Shaping a nanobody against quinol monooxygenase YgiN

Our target was YgiN, a quinol monooxygenase from Hyphomicrobiales bacteria. The site lay mostly on helices, with a strand and a loop alongside, and it mixed aromatic side chains with polar ones.

The target sequence: MTDKTVALIAYQYAKPEKRDELKAQLAVLAKETPSEEGCEAYELHCLKDDPSVFFFYERWADQAALDKHFNSETFQKFWAVRMDYLLRDVEITFLGRT

The starting nanobody: QVQLQESGGGLVQPGSSLRLSCAASGFAFEVYAMHWVRQAPGKGPEWVSSINSLGTTTNYATSVKGRFSISRDNPSKTLYLQMNSLRPEDSAVYYCAASYDIDSPDDLDTLVYRGQGTQVTVSS

Computed backbone of the complex, before any changes:
């Protein structure tokens, strides 16, 4: 199997008083990231039962593409200030195919 | 170009202390969980310690707990391992490594990047 794709879910748990501000921060990522080289999916969701919990479903062509995303100005700006908005740090779960 | 460069190893006597450093470049160090893994000659790799991306959660192998301390400095993109009360069985090449997830520290298949290693030898 030569599949090099990287798929993941990145959970964002908003501070209650910062939910709308977090959503705005994540919306910038959701708008800009899909055009990045190697980005195959980048979808922002929230939980219906708890809309203060957001996550990205992401798929990248390979690890190099994901690392370029991590080094992007947009990602780095969010990453530097993320804890101002989050109850706990981002939780990343990698996904395998079944 | 991703690099993890370990330093600070050497030959010491039992009971000595050493501080290992790992300088990272070419990737977003602050996004990753970081690990120390060691490998003695003729043995498989052994997980030693882990630290999350913020530096707020640390884990240790039972064999080093209480003697070793992991830390990181995200502005300088540097990982550290303070090793106190060194024993002959701590002799190994020590590697720093990066992954996304601290929850599986003994699953080496989750490591994304690994350095070249630094030799630690504890001998009387």
């Amino acid at each position: 199997m030569t599949d090099k794709t990287v798929a993941l879910i990145a959970y964002q748990y908003a501070k209650p008083e910062k939910r709308d501000e977090l959503k705005a921060q994540l919306a910038v990522l959701a708008k800009e990231t899909p055009s990045e080289e190697g980005c195959e999916a980048y979808e922002l969701h929230c939980l219906k039962d708890d809309p203060s919990v957001f996550f990205f479903y992401e798929r990248w062509a390979d690890q190099a593409a994901l690392d370029k995303h991590f080094n992007s100005e947009t990602f780095q700006k969010f990453w530097a200030v993320r804890m101002d908005y989050l109850l706990r740090d981002v939780e990343i779960t990698f996904l395998g195919r079944t | 170009q991703v690099q993890l460069q370990e330093s600070g190893g050497g030959l010491v006597q039992p009971g000595s202390s050493l501080r290992l450093s790992c300088a990272a470049s070419g990737f977003a160090f602050e996004v990753y969980a970081m690990h120390w893994v060691r490998q003695a000659p003729g043995k498989g790799p052994e997980w030693v310690s882990s630290i999350n991306s913020l530096g707020t959660t640390t884990n240790y192998a039972t064999s080093v707990k209480g003697r070793f301390s992991i830390s990181r400095d995200n502005p300088s993109k540097t990982l550290y391992l303070q090793m106190n009360s060194l024993r002959p069985e701590d002799s190994a090449v020590y590697y720093c490594a990066a992954s996304y997830d601290i929850d599986s520290p003994d699953d080496l298949d989750t490591l994304v990047y690994r350095g070249q290693g630094t030799q630690v030898t504890v001998s009387s």

Every structure and binding outcome here was predicted by computation, and none was measured in an assay. Residues are numbered sequentially along each chain, not by an antibody scheme.

At the outset, the nanobody's CDR1 loop lay against target Phe70, Phe75 and Trp79. CDR2 met target Met83 and Asp89, while CDR3 reached target Gln63, Asp67, Phe70 and Phe94. Each variant was made from the best design so far, which I'll call the template, and was compared with it.

Variant 1. We began with tryptophan in place of Glu30, a CDR1 residue that hydrogen-bonded to target Gln76 and had a backbone hydrogen bond with target Trp79. Predicted binding worsened sharply. The nanobody could no longer be placed reliably, perhaps because a bulky ring was a poor substitute for Gln76's polar partner.

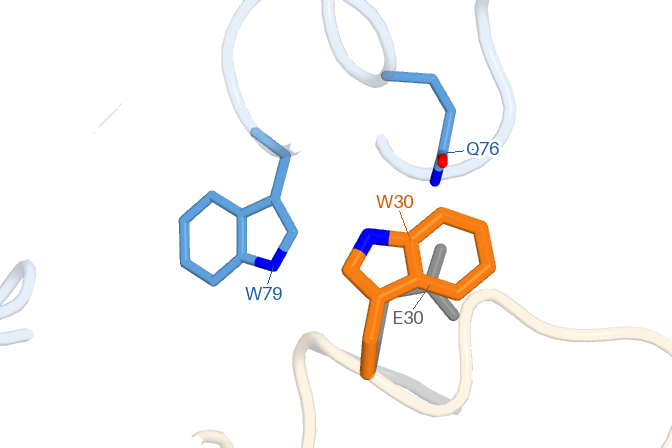
Tryptophan in place of Glu30, laid onto the template's pose near target Gln76 and Trp79, with the old side chain gray, the new one orange and target residues blue. Only one of the repeated predictions is pictured each time, with dashes for its possible hydrogen bonds; the description keeps to bonds found in a majority of the models.

Variant 2. Next came histidine in place of Gly26, a CDR1 residue with no lasting target contact. This variant showed poorer predicted binding, and its position on the target was uncertain. Contacts didn't explain the loss, though the loop may have needed glycine's backbone freedom.

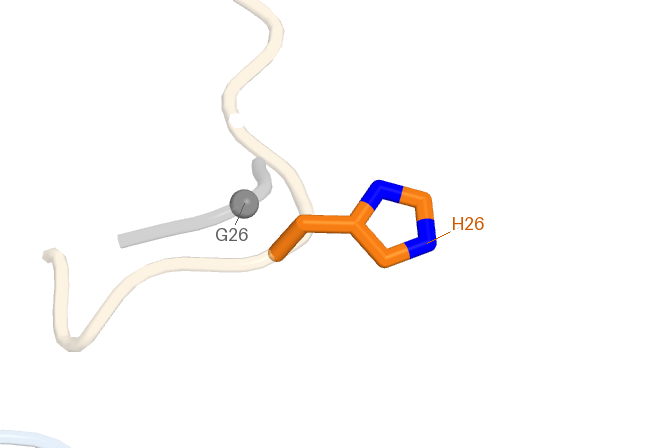
Histidine in place of Gly26, with no target residue near enough to draw.

Variant 3. In CDR2, histidine went in place of Ser53, which hydrogen-bonded to target Asp89. The predicted effect was much weaker binding. No dependable arrangement emerged, and I suspect the ring was too large for a spot where a small hydroxyl had met the carboxylate.

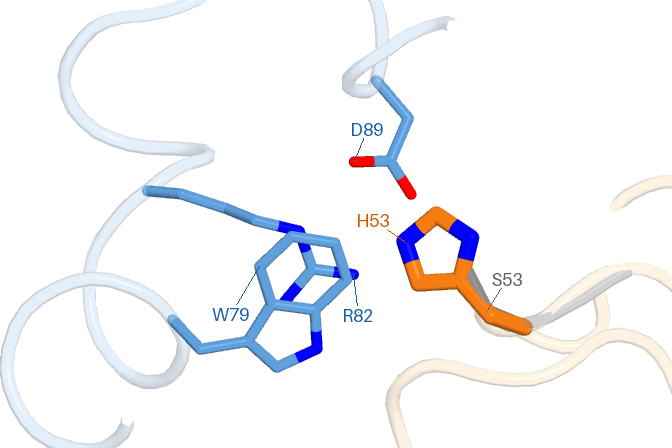
Histidine in place of Ser53, overlaid on the template's pose beside target Trp79, Arg82 and Asp89.

Variant 4. Back in CDR1, we had leucine in place of Glu30, the partner of target Gln76 and Trp79. Modelled binding fell steeply, leaving no trustworthy contacts to inspect. Leucine is close to glutamate in size, so the loss of side-chain hydrogen bonding seemed a better explanation than bulk alone.

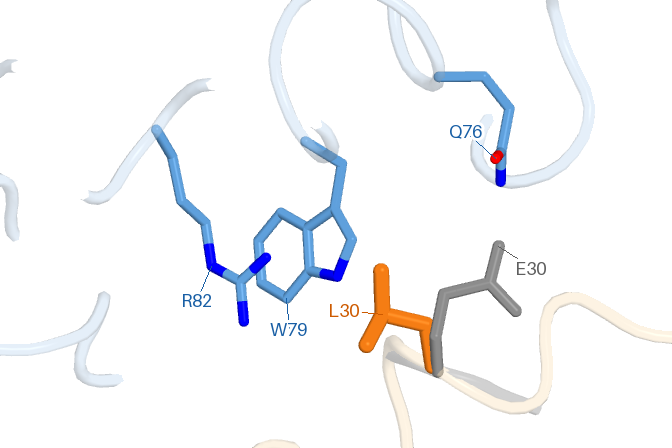
Leucine in place of Glu30, set on the template's pose with target Gln76, Trp79 and Arg82.

Variant 5. Here proline stood in place of Glu30, with its hydrogen bonds to target Gln76 and Trp79. The proline variant showed far poorer predicted binding, and its placement was doubtful. Proline has no polar side chain and restricts the backbone, and either feature could have mattered.

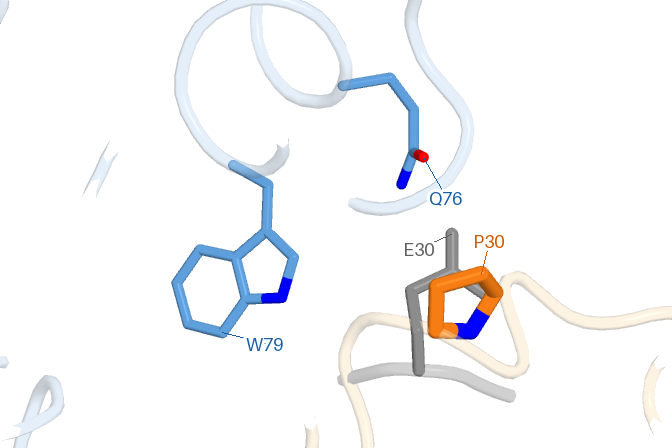
Proline in place of Glu30, near target Gln76 and Trp79.

Variant 6. Now consider glutamine in place of Phe27, a CDR1 residue that only grazed target Asn71. The expected effect was much weaker binding, with no clear predicted docking position. So slight a contact hardly explained this, but the phenyl ring may have supported the loop from within.

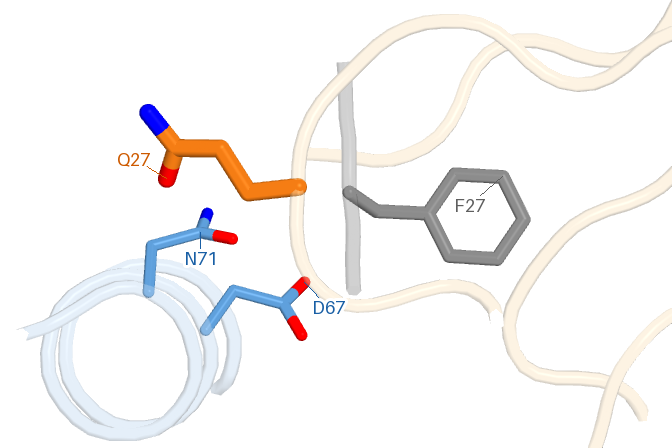
Glutamine in place of Phe27, laid onto the template's pose near target Asp67 and Asn71.

Variant 7. Histidine in place of Phe27 offered a different ring where phenylalanine had brushed target Asn71. Computed binding worsened greatly, and the complex was again uncertain. Both polar replacements had fared badly, suggesting that the loop relied on phenylalanine's hydrophobic bulk.

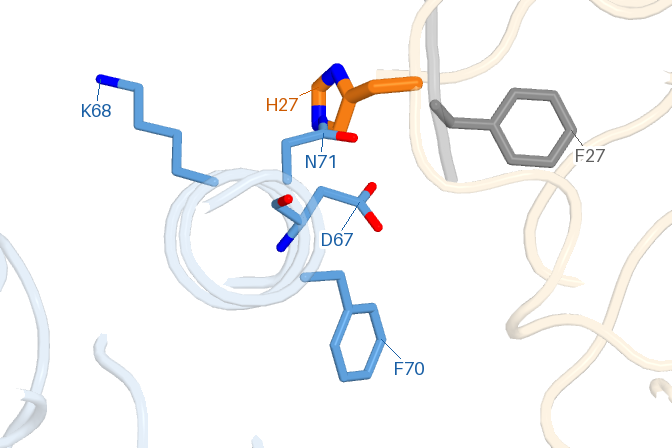
Histidine in place of Phe27, overlaid on the template's pose with target Asp67, Lys68, Phe70 and Asn71.

Variant 8. Then came valine in place of Glu30, the CDR1 link to target Gln76 and Trp79. The valine variant showed much poorer modelled binding and could not be positioned with confidence. Like leucine, valine had no side-chain group to hydrogen-bond with Gln76, which plausibly contributed.

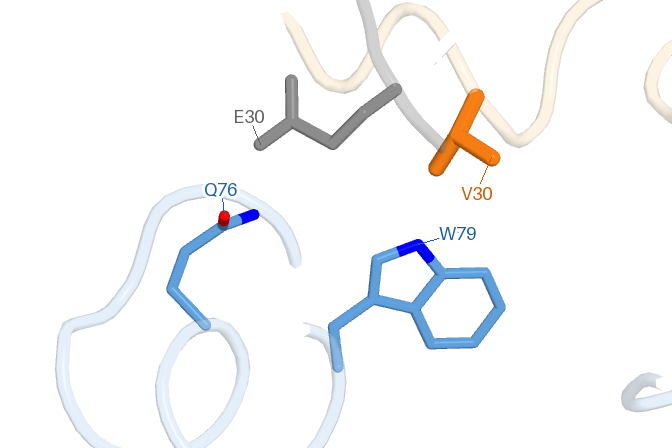
Valine in place of Glu30, beside target Gln76 and Trp79.

Variant 9. In CDR3, phenylalanine went in place of Tyr100, which hydrogen-bonded to target Gln63 and rested against it, Phe70 and Phe94. The predicted effect was stronger binding, and this variant became the template. The new ring lost Gln63, kept Phe70 and Phe94, and gained target Ile92. Shedding the hydroxyl apparently let it settle more fully into this hydrophobic patch, outweighing the lost hydrogen bond.

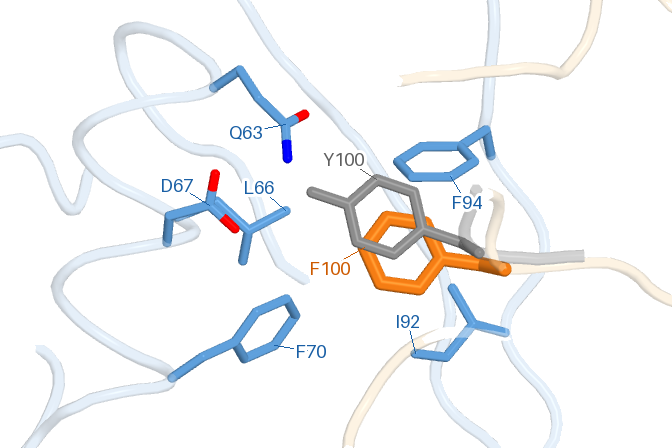
Phenylalanine in place of Tyr100, among target Gln63, Leu66, Asp67, Phe70, Ile92 and Phe94.

Variant 10. We next had isoleucine in place of Tyr32, a CDR1 residue that hydrogen-bonded to target Gln63 and Asp67 while leaning on Phe70. Predicted binding deteriorated severely, and no reliable interface emerged. Tyrosine had presumably done two jobs, with its hydroxyl and its ring, and isoleucine had neither group.

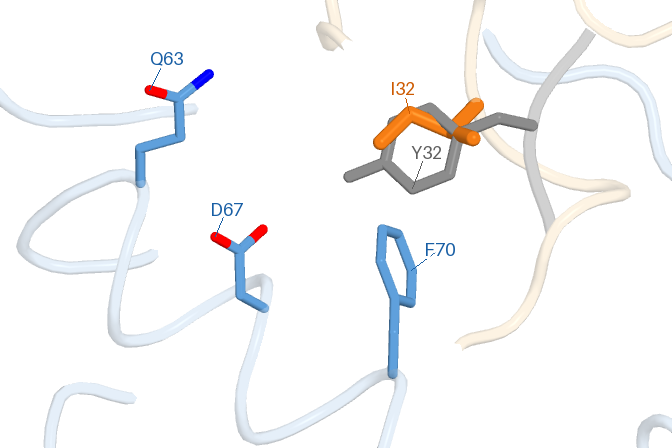
Isoleucine in place of Tyr32, near target Gln63, Asp67 and Phe70.

Variant 11. Asparagine went in place of Glu30, which still hydrogen-bonded to target Gln76 and Trp79. This variant showed better predicted binding and became the template, carrying Phe100 with it. Asn30 kept both the bond to Gln76 and the backbone bond with Trp79, so the contacts alone didn't explain the gain. A shorter, neutral side chain may have made the same bonds at a lower cost in lost motion and hydration.

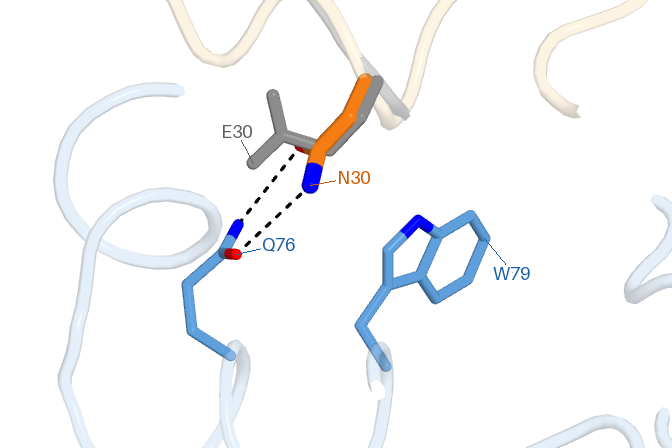
Asparagine in place of Glu30, with target Gln76 and Trp79.

Variant 12. Serine in place of Asp103 removed a charge from a CDR3 position that made no consistent target contact. The expected effect was binding neither appreciably stronger nor weaker, and the template kept Asp103. Serine didn't engage the target either, which probably explained the indifference.

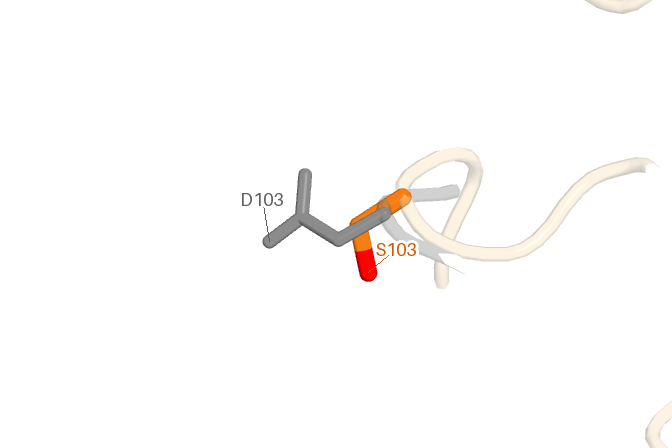
Serine in place of Asp103, with no target residue close enough to show.

Variant 13. Three mutations came together: histidine in place of Tyr32, arginine in place of Ser53 and serine in place of Val112. In the template, Tyr32 met target Gln63, Asp67 and Phe70, Ser53 now hydrogen-bonded to target Arg82 as well as Asp89, and Val112 in CDR3 rested on target Gln63. Computed binding dropped heavily, and the new contacts were unclear. An arginine near target Arg82 might have been repelled, but no single mutation could be blamed.

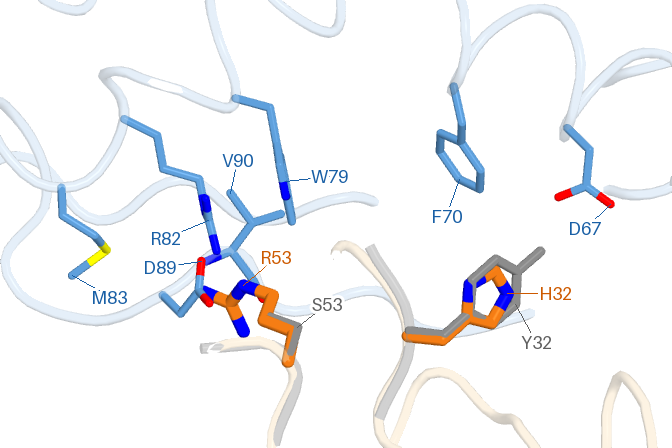
Arginine in place of Ser53 and histidine in place of Tyr32, set on the template's pose near target Asp67, Phe70, Arg82 and Asp89.

Variant 14. Here tryptophan stood in place of Asn30, the hydrogen-bond partner of target Gln76 and Trp79. The variant showed far poorer predicted binding, with no well-defined placement. This echoed our first variant and suggested that, despite the target's nearby aromatic rings, the position favored a modest polar side chain.

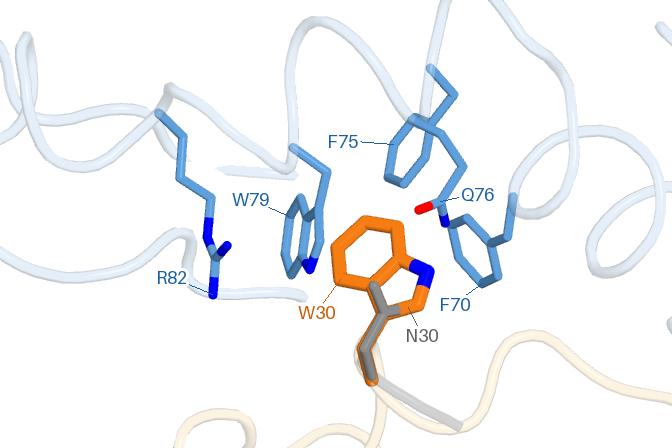
Tryptophan in place of Asn30, laid onto the template's pose among target Phe70, Phe75, Gln76, Trp79 and Arg82.

Variant 15. CDR1 received phenylalanine in place of Ala28, serine in place of Asn30 and lysine in place of Tyr32. Ala28 had touched target Phe70, Asn30 had bonded to target Gln76 and Trp79, and Tyr32 had engaged target Gln63, Asp67 and Phe70. The computed effect was much weaker binding, and the geometry of the complex was unresolved. Crowding at position 28, serine's shorter reach or the missing tyrosine could each have contributed.

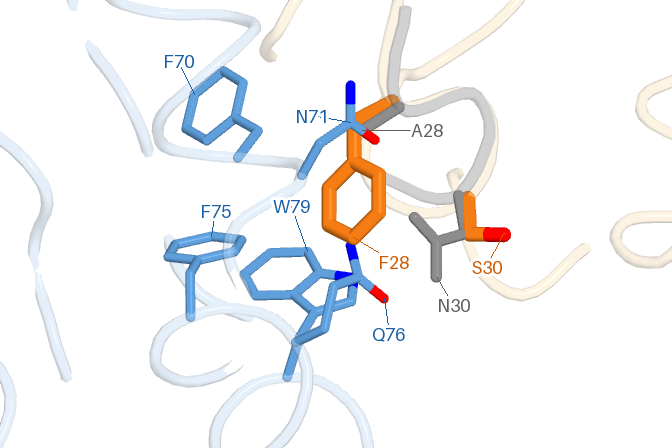
Phenylalanine in place of Ala28 and serine in place of Asn30, overlaid on the template's pose with target Phe70, Asn71, Phe75, Gln76 and Trp79.

Variant 16. CDR3 received glycine in place of Ser99, aspartate in place of Ser104 and leucine in place of Asp107. None of the old residues touched the target persistently. Modelled binding improved, and all three mutations entered the template. The new residues made no lasting target contact either, so contacts didn't account for the gain. Together they may have favored a suitable loop shape, but their separate roles remained unknown.

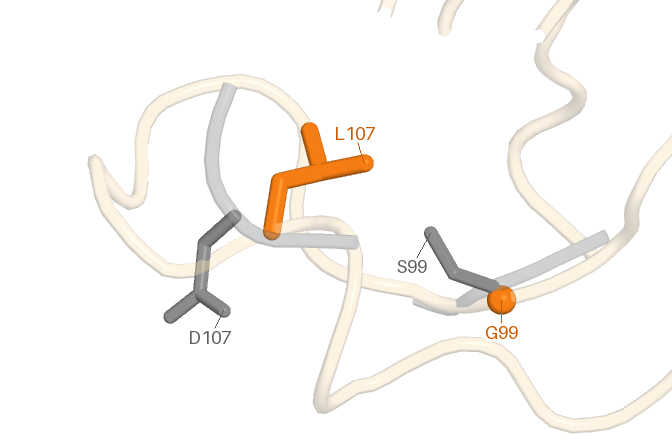
Glycine in place of Ser99 and leucine in place of Asp107, with no target residue within drawing range.

That variant was the best overall, with far better predicted binding than the starting nanobody. It carried Asn30, Gly99, Phe100, Asp104 and Leu107.

Its sequence: QVQLQESGGGLVQPGSSLRLSCAASGFAFNVYAMHWVRQAPGKGPEWVSSINSLGTTTNYATSVKGRFSISRDNPSKTLYLQMNSLRPEDSAVYYCAAGFDIDDPDLLDTLVYRGQGTQVTVSS

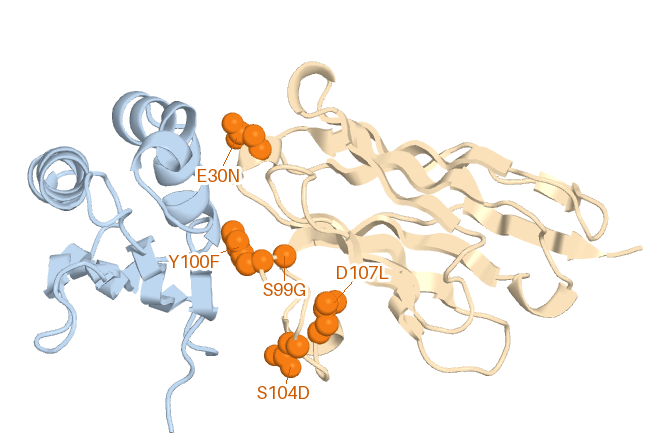
The whole final complex, with the target pale blue, the nanobody pale orange and the side chains that differ from the start as orange spheres.

So what did this target want from a binder? The predictions favored hydrophobic packing around target Phe70, bordered by hydrogen bonds. On the binder, that meant phenylalanine at 100 against target Phe70, Ile92 and Phe94, and tyrosine at 32 joining Phe70 to target Gln63 and Asp67. They favored a compact amide at binder position 30 for target Gln76, and a small serine at 53 for target Arg82 and Asp89. Binder Ala28, Val31, Leu54 and Val112 supplied further nonpolar packing, and Tyr113 bonded to target Asp67, though none of these was varied alone.

The predictions disfavored hydrophobic side chains or proline at binder position 30, histidine at 53 and giving up Tyr32. They also favored keeping Gly26, Phe27 and the combined mutations at 99, 104 and 107, a reminder that loop residues can matter even with little or no target contact.